Redesigning a nanobody against a bacterial dodecin domain

The nanobody covered a surface of a bacterial dodecin domain-containing protein where a β-strand ran beside a helix. Nonpolar side chains lay between the two, while charged side chains projected from this strand and its neighbor.

Target sequence: MSVAKVIEISSESAKSFEDAVNSGIQQASKTVHGIRSAWVNGQQAIVDKDRVTRYRVDMKVSFVVD

Starting nanobody: QVQLVESGGGLVQAGGSLRLACIASGRTSSILTVAWFRQAPGKEREFVAAIHLIGGSTYYGESVKGRFTISRDNAKNTVYLQMNRLKPEDTAVYFCAASTKYLLNPSRPEDYSFWGQGTQVTVSS

Co-folded model of the target and the binder:
């Protein structure tokens, strides 16, 4: 029997929100194993000098712990 | 909620070592990222090191990389900062901070919800 756990991950990208999701999951998966799904809780554009410079997402990810 | 208490600060000669401890109490099971920051008089708060409590990934500021080591003892709800080859430039108040999020960029103080009161580290020449 496997137990599912949920944690919240904060990720950033200079490229896009989509990239922040993909790269965030990829980076987290190196240490958080068994990720099955992610729920995007929020998106934040970081603005500097009147320009979006980074894209931030907060995600709840579920993973399986044996 | 979550309380953080730092210990281990003090006066040490240049080249020496200190080990700081950050002891967490309260609802500690929700903490995912713990970091150390420092602030010298007249300067902005500087990121020192961080650790993820799931997986154990560690991160270091460039000025301390290779000299400081962050570690944890989950059984004691304690995160340690081992500081070796200390320099006078390391003199600062050291703060422990914690977040309930797994911070993939752990270097930003604004992402931490819980802070200790700080411990003074003074490195004499």
């Amino acid at each position: 029997m496997s137990v599912a756990k949920v944690i919240e991950i904060s990720s950033e990208s200079a490229k896009s929100f989509e990239d922040a999701v993909n790269s965030g999951i990829q980076q987290a998966s190196k240490t958080v194993h068994g990720i099955r799904s992610a729920w995007v809780n929020g998106q934040q554009a970081i603005v500097d000098k009147d320009r979006v410079t980074r894209y931030r997402v907060d995600m709840k990810v579920s993973f399986v712990v044996d | 909620q979550v309380q953080l208490v730092e210990s281990g600060g003090g006066l040490v000669q240049a080249g020496g070592s200190l080990r700081l401890a950050c002891i967490a109490s309260g609802r500690t099971s929700s903490i995912l990222t713990v970091a150390w920051f420092r602030q010298a008089p007249g300067k902005e708060r500087e990121f020192v090191a961080a650790i993820h409590l799931i997986g154990g990934s560690t991160y270091y500021g460039e000025s301390v990389k290779g000299r400081f080591t962050i570690s944890r003892d989950n059984a004691k709800n304690t995160v340690y900062l081992q500081m070796n080859r200390l320099k006078p430039e390391d003199t600062a108040v050291y703060f422990c901070a914690a977040s309930t999020k797994y911070l993939l960029n752990p270097s930003r103080p604004e992402d931490y919800s819980f802070w200790g009161q700080g411990t003074q580290v003074t490195v004499s020449s």

All structures and effects on binding came from computational prediction, not from measurement. Residues are numbered sequentially along each chain, without an antibody numbering scheme.

At the start, the nanobody's CDR3 loop paired with the target strand through backbone hydrogen bonds, from Tyr102 to target Glu8 and Ser10 and from Leu104 to Ser10. Nanobody Lys101, Arg108 and Asp111 formed salt bridges with target Asp58, Glu12 and Arg56, respectively. Each round edited the best design so far, called the parent sequence. All edited residues belong to the nanobody.

1. The first round changed isoleucine 54 to leucine in CDR2, where the isoleucine only grazed target Ile7, Thr31 and Val32. Computed binding was essentially unchanged, and the edit was not kept. Leucine rested against Ile7 and Val32, but nanobody Tyr102 shifted its contact from Val32 to Thr31, so the interface seemed rearranged more than strengthened.

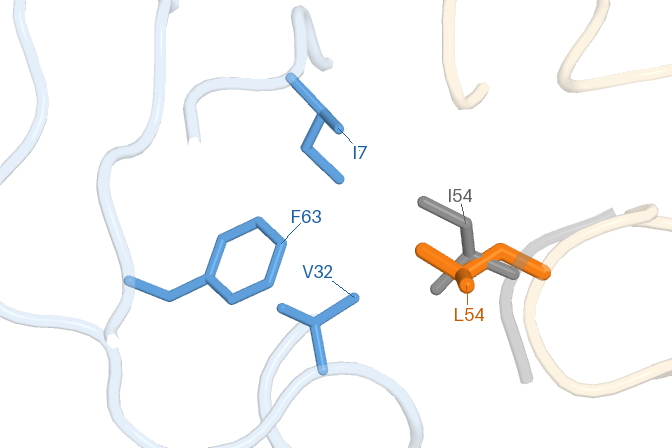
Isoleucine 54 to leucine near target Ile7, Val32 and Phe63, with the old side chain gray, the new one orange and target residues blue. Dashes in these pictures mark polar contacts in a single prediction; the description keeps to bonds found in a majority of the models.

2. This round changed arginine 108 to tyrosine in CDR3. The arginine formed a salt bridge with target Glu12 but lay near the like charge of target Arg56. Predicted affinity rose, and the design became the parent sequence. Tyrosine lay against target Glu12 and Arg54 and hydrogen-bonded to both, while nanobody Asn105 settled against Glu12. A neutral, polar ring probably suited this patch of mixed charges by making contacts without repulsion.

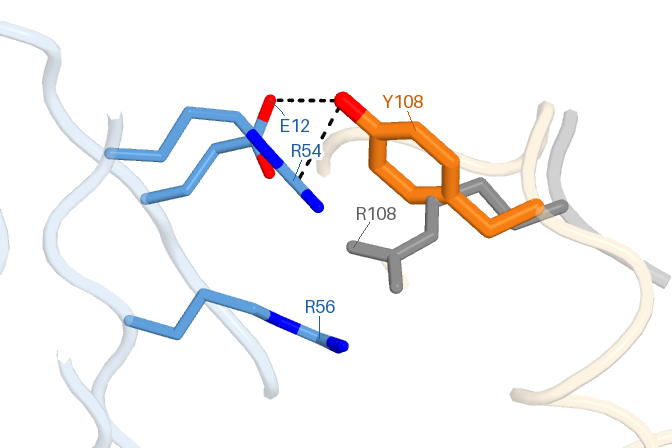
Arginine 108 to tyrosine, with target Glu12, Arg54 and Arg56.

3. Next came asparagine 105 to aspartate, at a CDR3 residue that touched and hydrogen-bonded to target Glu12. Computed binding went down sharply, and the edit was discarded. Aspartate has nearly the same shape, but it put a negative charge beside Glu12, apparently replacing a hydrogen bond with repulsion.

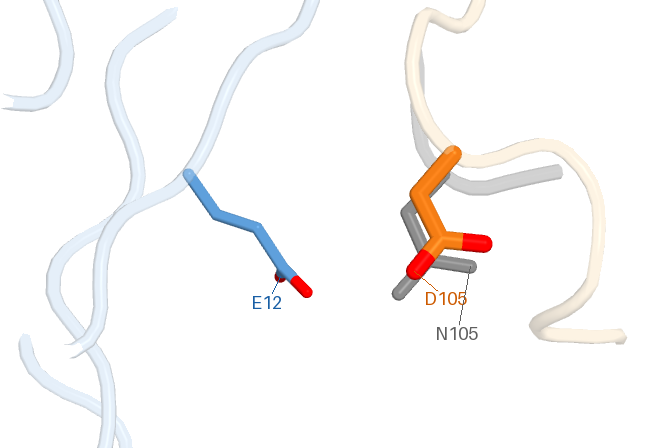
Asparagine 105 to aspartate, with target Glu12.

4. The edit was isoleucine 54 to threonine, and in the current parent sequence the isoleucine leaned on target Ile7. It was predicted to impair binding and was dropped. Threonine lost that contact and only brushed target Thr31. Since leucine had been tolerated, the position seemed to prefer a larger nonpolar side chain.

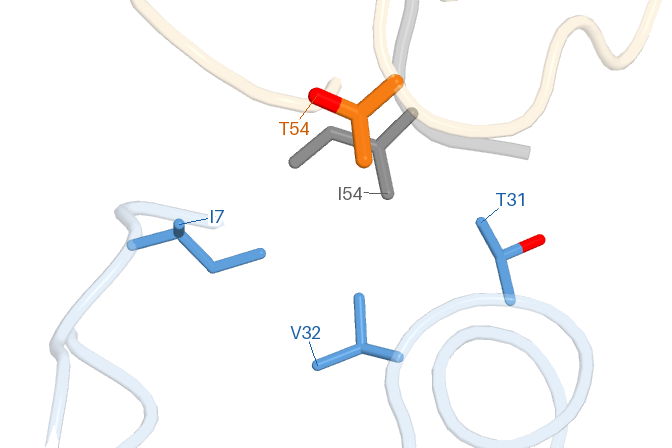
Isoleucine 54 to threonine, with target Ile7, Thr31 and Val32.

5. Two edits were combined, asparagine 105 to serine and tyrosine 108 to isoleucine. Both old residues hydrogen-bonded to target Glu12, and the tyrosine also to target Arg54. Predicted affinity fell steeply, so neither was retained. The shorter replacements hardly reached the target, and nanobody Ile54 left target Ile7. The lost hydrogen bonds were a likely cause, though the two edits' shares could not be separated.

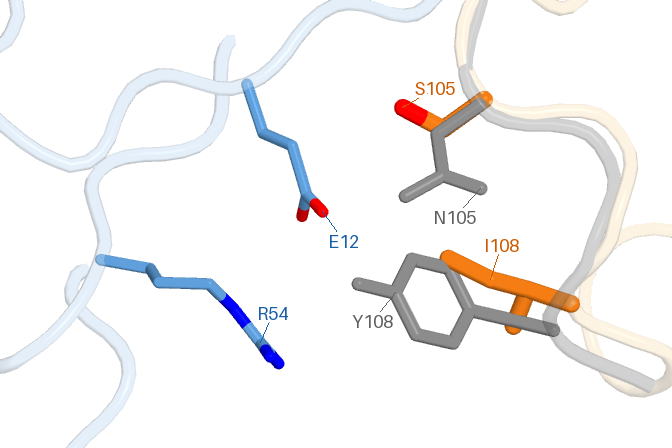
Asparagine 105 to serine and tyrosine 108 to isoleucine, with target Glu12 and Arg54.

6. This round changed tyrosine 108 to glutamate, replacing the ring that spanned target Glu12 and Arg54. The edit was predicted to diminish binding greatly and was set aside. Glutamate formed a salt bridge with Arg54 but gave up Glu12. Like the original arginine, it probably suited only one side of a patch carrying both charges.

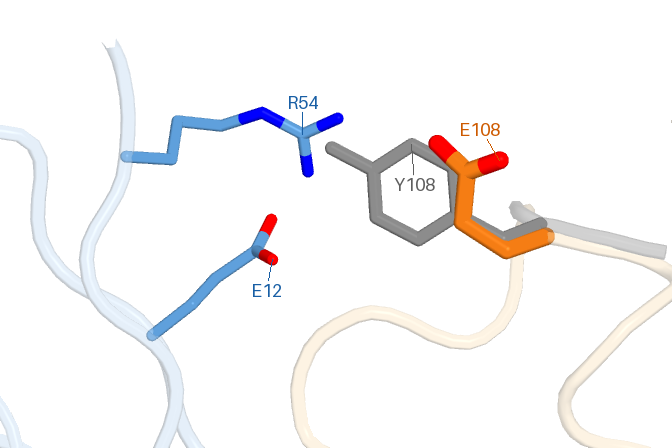
Tyrosine 108 to glutamate, with target Glu12 and Arg54.

7. In CDR2, the edit was glycine 55 to leucine, where the glycine made only glancing contact with target Thr31. Computed binding went down substantially, and glycine stayed. Leucine reached target Val32, but nanobody Ile54 lost its hold on target Ile7. The added bulk may have displaced the loop, or the loop may have needed glycine's backbone freedom.

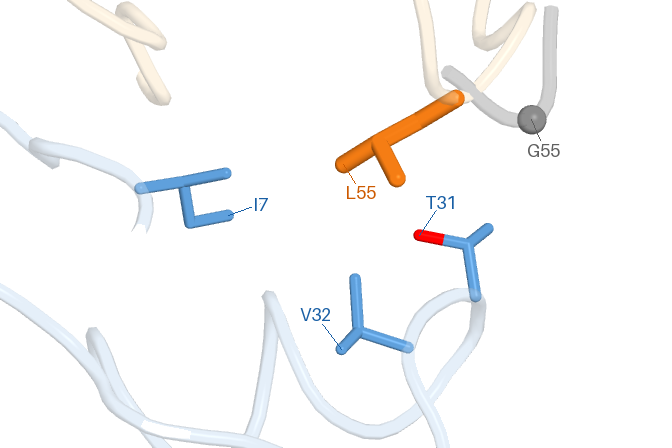
Glycine 55 to leucine, with target Ile7, Thr31 and Val32.

8. The next edit was asparagine 105 to tyrosine, again at the residue hydrogen-bonded to target Glu12. It was predicted to improve binding and joined Tyr108 in the parent sequence. The ring lay across target Ser11 and Glu12. Broader coverage of the strand plausibly outweighed the loss of both the hydrogen bond and the contact between nanobody Ile54 and target Ile7.

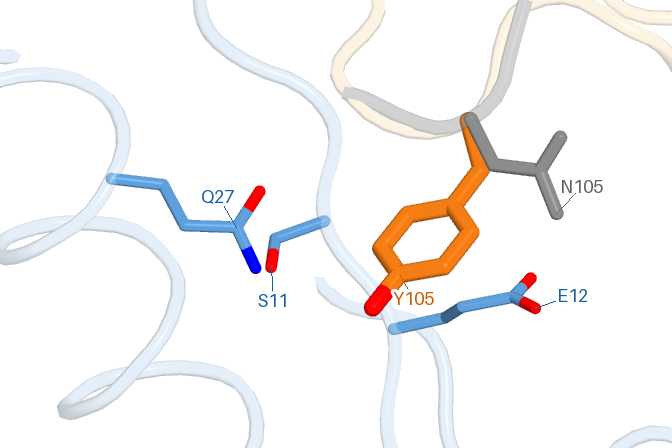
Asparagine 105 to tyrosine, with target Ser11, Glu12 and Gln27.

9. This round paired tyrosine 105 to isoleucine with tyrosine 108 to tryptophan. Tyr105 covered target Ser11 and Glu12, while Tyr108 touched target Glu12, Arg54 and Arg56 and hydrogen-bonded to the first two. Predicted affinity fell markedly, and both tyrosines remained. Isoleucine touched only Glu12, and tryptophan only Arg54, without hydrogen bonds. Either edit could have been responsible, but a larger ring did not reproduce tyrosine's contacts in this pairing.

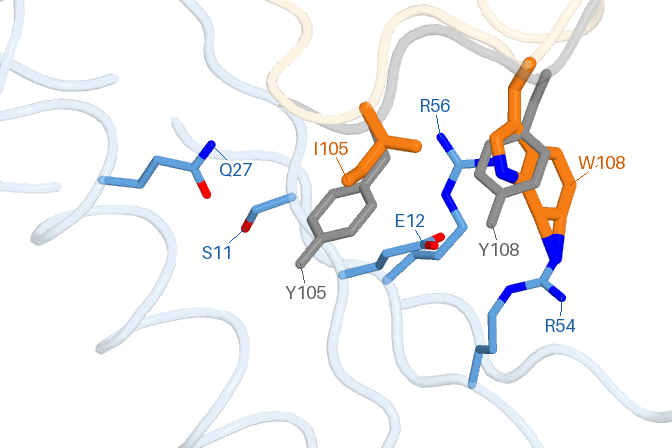
Tyrosine 105 to isoleucine and tyrosine 108 to tryptophan, with target Ser11, Glu12, Arg54 and Arg56.

10. The edit was leucine 104 to histidine. This CDR3 leucine sat between target Ile9 and Ser11 on the strand and Gly24 and Gln27 on the helix. Computed binding went down, and the parent sequence stood. Histidine kept the backbone pairing, hydrogen-bonded to Ser11 and reached target Ser23, but no longer touched Ile9. Nanobody Tyr105 also left Ser11. The new polar contacts probably could not repay the lost nonpolar one.

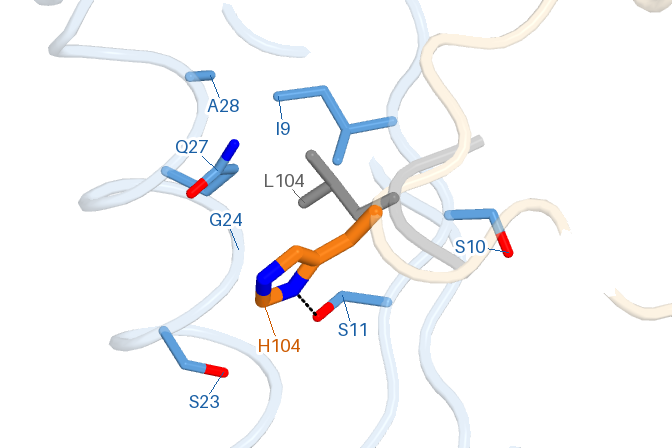
Leucine 104 to histidine, with target Ile9, Ser11, Ser23, Gly24 and Gln27.

11. This round changed tyrosine 102 to methionine and leucine 104 to phenylalanine. Both old residues touched target Ile9, and the tyrosine hydrogen-bonded to target Thr31. The pair was predicted to boost binding, and both edits entered the parent sequence. Methionine fitted against target Ile7, Ile9 and Thr31, and phenylalanine against Ile9, Gln27 and Ala28, with the backbone pairing intact. Nanobody Ile54 gained contact with Thr31, while Tyr108 left target Arg54. The groove between strand and helix seemed better filled, although neither edit could be credited alone.

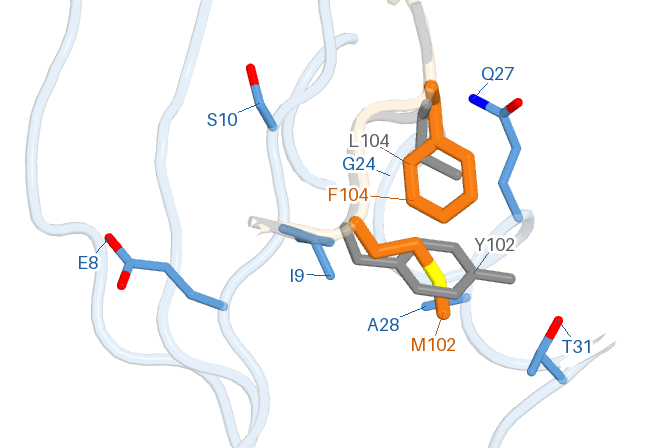
Tyrosine 102 to methionine and leucine 104 to phenylalanine, with target Ile9, Gln27, Ala28 and Thr31.

12. The edits were phenylalanine 104 to asparagine and tyrosine 105 to glycine, removing one ring from the groove and another from target Ser11 and Glu12. Predicted affinity fell a long way, and both were discarded. Asparagine hydrogen-bonded to Ser11 but lost target Ile9 and Ala28, and glycine made no lasting contact. Nanobody Lys101 also lost its salt bridges to target Glu8 and Asp58, suggesting that the disturbance spread along the loop.

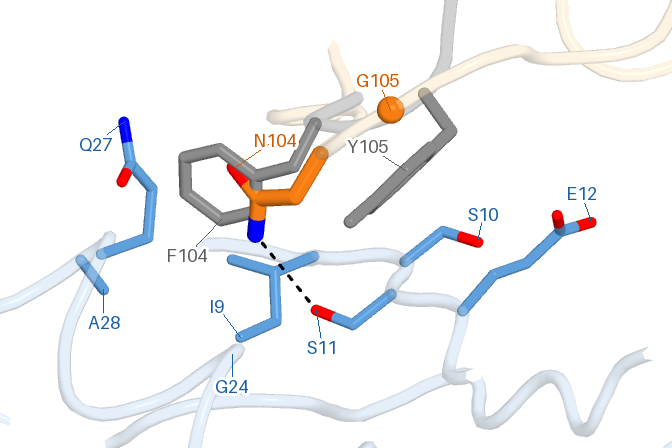
Phenylalanine 104 to asparagine and tyrosine 105 to glycine, with target Ile9, Ser11, Glu12 and Ala28.

13. A single edit, phenylalanine 104 to serine, replaced the ring touching target Ile9, Gln27 and Ala28. It was predicted to impair binding severely and was not kept. Serine hydrogen-bonded to Gln27 and the target Ser10 backbone but left Ile9 and Ala28 behind. As with histidine, extra hydrogen bonds apparently could not substitute for nonpolar filling.

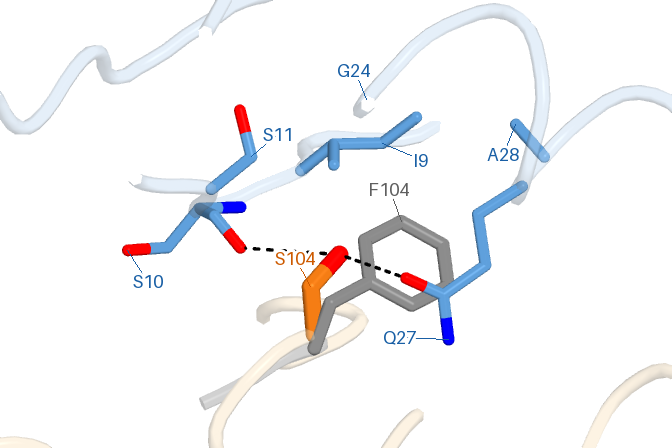
Phenylalanine 104 to serine, with target Ile9, Ser10, Gln27 and Ala28.

14. This round combined glycine 55 to leucine with tyrosine 108 to aspartate. The glycine skimmed target Thr31, and the tyrosine touched target Arg56 and hydrogen-bonded to Glu12. Computed binding went down steeply, leaving the parent sequence in place. Leucine met Thr31, but nanobody Ile54 and Met102 both lost it. Aspartate formed a salt bridge with Arg56 and abandoned Glu12. Rounds 6 and 7 suggested that both edits contributed.

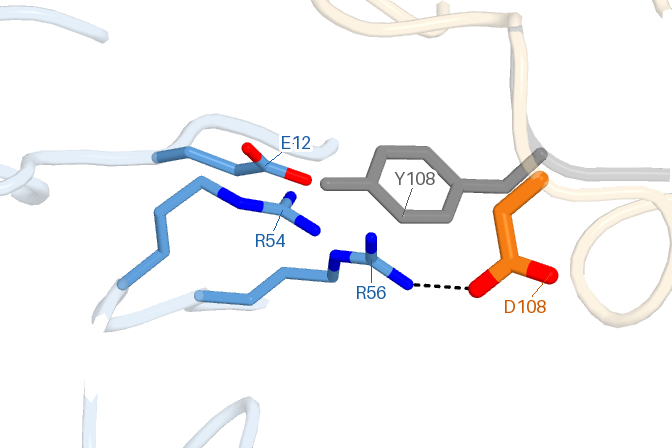
Tyrosine 108 to aspartate, with target Glu12, Arg54 and Arg56.

15. Next came phenylalanine 104 to methionine, in the groove lined by target Ile9, Gln27 and Ala28. Predicted affinity held about steady, and phenylalanine stayed. Methionine preserved those contacts and added target Ser10 and Ser11, while nearby nanobody residues shifted partners. Nonpolar bulk therefore seemed to matter more than an aromatic ring.

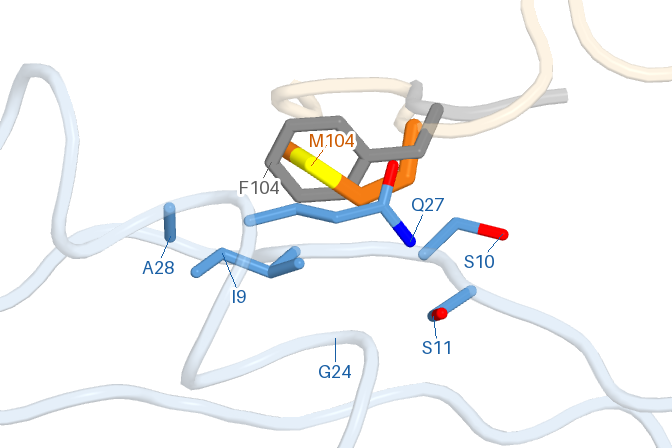
Phenylalanine 104 to methionine, with target Ile9, Ser10, Ser11, Gln27 and Ala28.

16. The edits were leucine 32 to isoleucine in CDR1 and threonine 100 to serine in CDR3. The leucine rested on target Ile7, and the threonine lay just within reach of target Glu8. Computed binding scarcely moved, and neither was adopted. Each replacement made the same contact as before, as might be expected from such similar side chains.

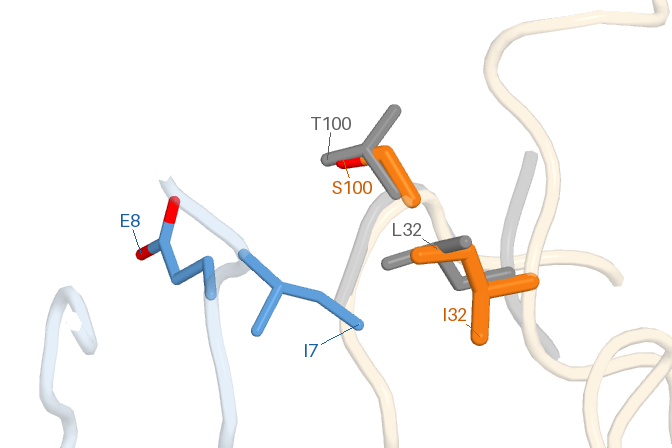
Leucine 32 to isoleucine and threonine 100 to serine, with target Ile7 and Glu8.

17. The edit tyrosine 105 to asparagine restored the original residue in place of the ring over target Ser11 and Glu12. It was predicted to leave binding about the same, so tyrosine remained. Asparagine regained its hydrogen bond to Glu12, while nanobody Lys101 lost its salt bridge to target Glu8. The contacts did not explain why tyrosine's advantage in round 8 had faded, though the edits at 102 and 104 may have altered its setting.

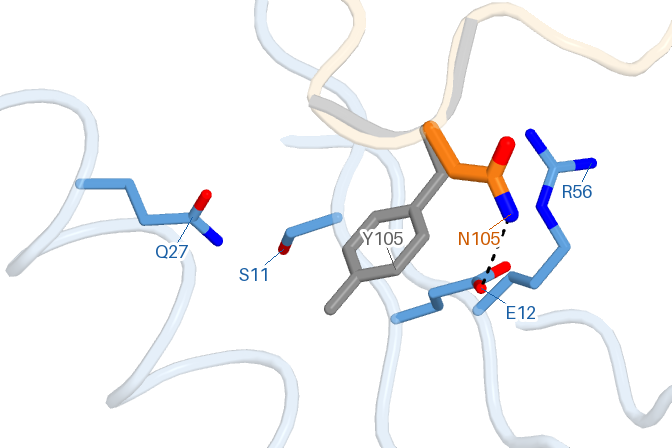
Tyrosine 105 to asparagine, with target Ser11 and Glu12.

The best design was that of round 11, carrying Met102, Phe104, Tyr105 and Tyr108. Its interface was modelled with confidence, and its predicted binding was far better than that of the starting nanobody.

Final nanobody: QVQLVESGGGLVQAGGSLRLACIASGRTSSILTVAWFRQAPGKEREFVAAIHLIGGSTYYGESVKGRFTISRDNAKNTVYLQMNRLKPEDTAVYFCAASTKMLFYPSYPEDYSFWGQGTQVTVSS

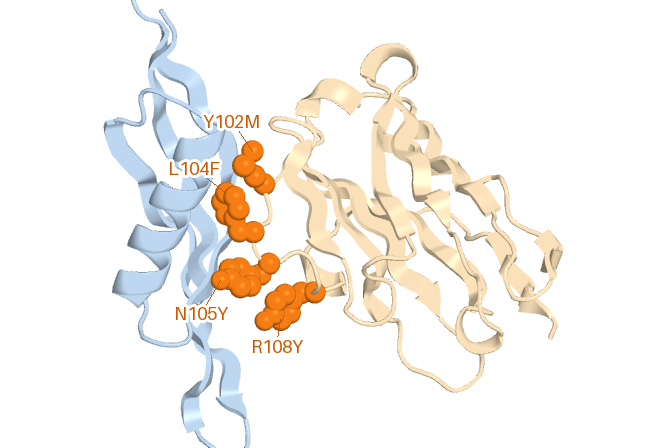
The final complex, with the target pale blue, the nanobody pale orange and side chains that differ from the start as orange spheres.

Against this target, the predictions favored a CDR3 that paired with the backbone of target Glu8 and Ser10 and filled the groove around Ile9 with large nonpolar side chains: methionine at nanobody position 102, and phenylalanine or methionine at 104. Near target Glu12 and its neighboring arginines, they favored neutral residues capable of hydrogen bonding: tyrosine at 108, and tyrosine or asparagine at 105. Nanobody Lys101 and Asp111 supplied salt bridges but were never varied, while leucine or isoleucine served at 32 and 54. The predictions argued against polar residues at 104, negative charge at 105, either charge at 108, threonine at 54 and leucine in place of Gly55.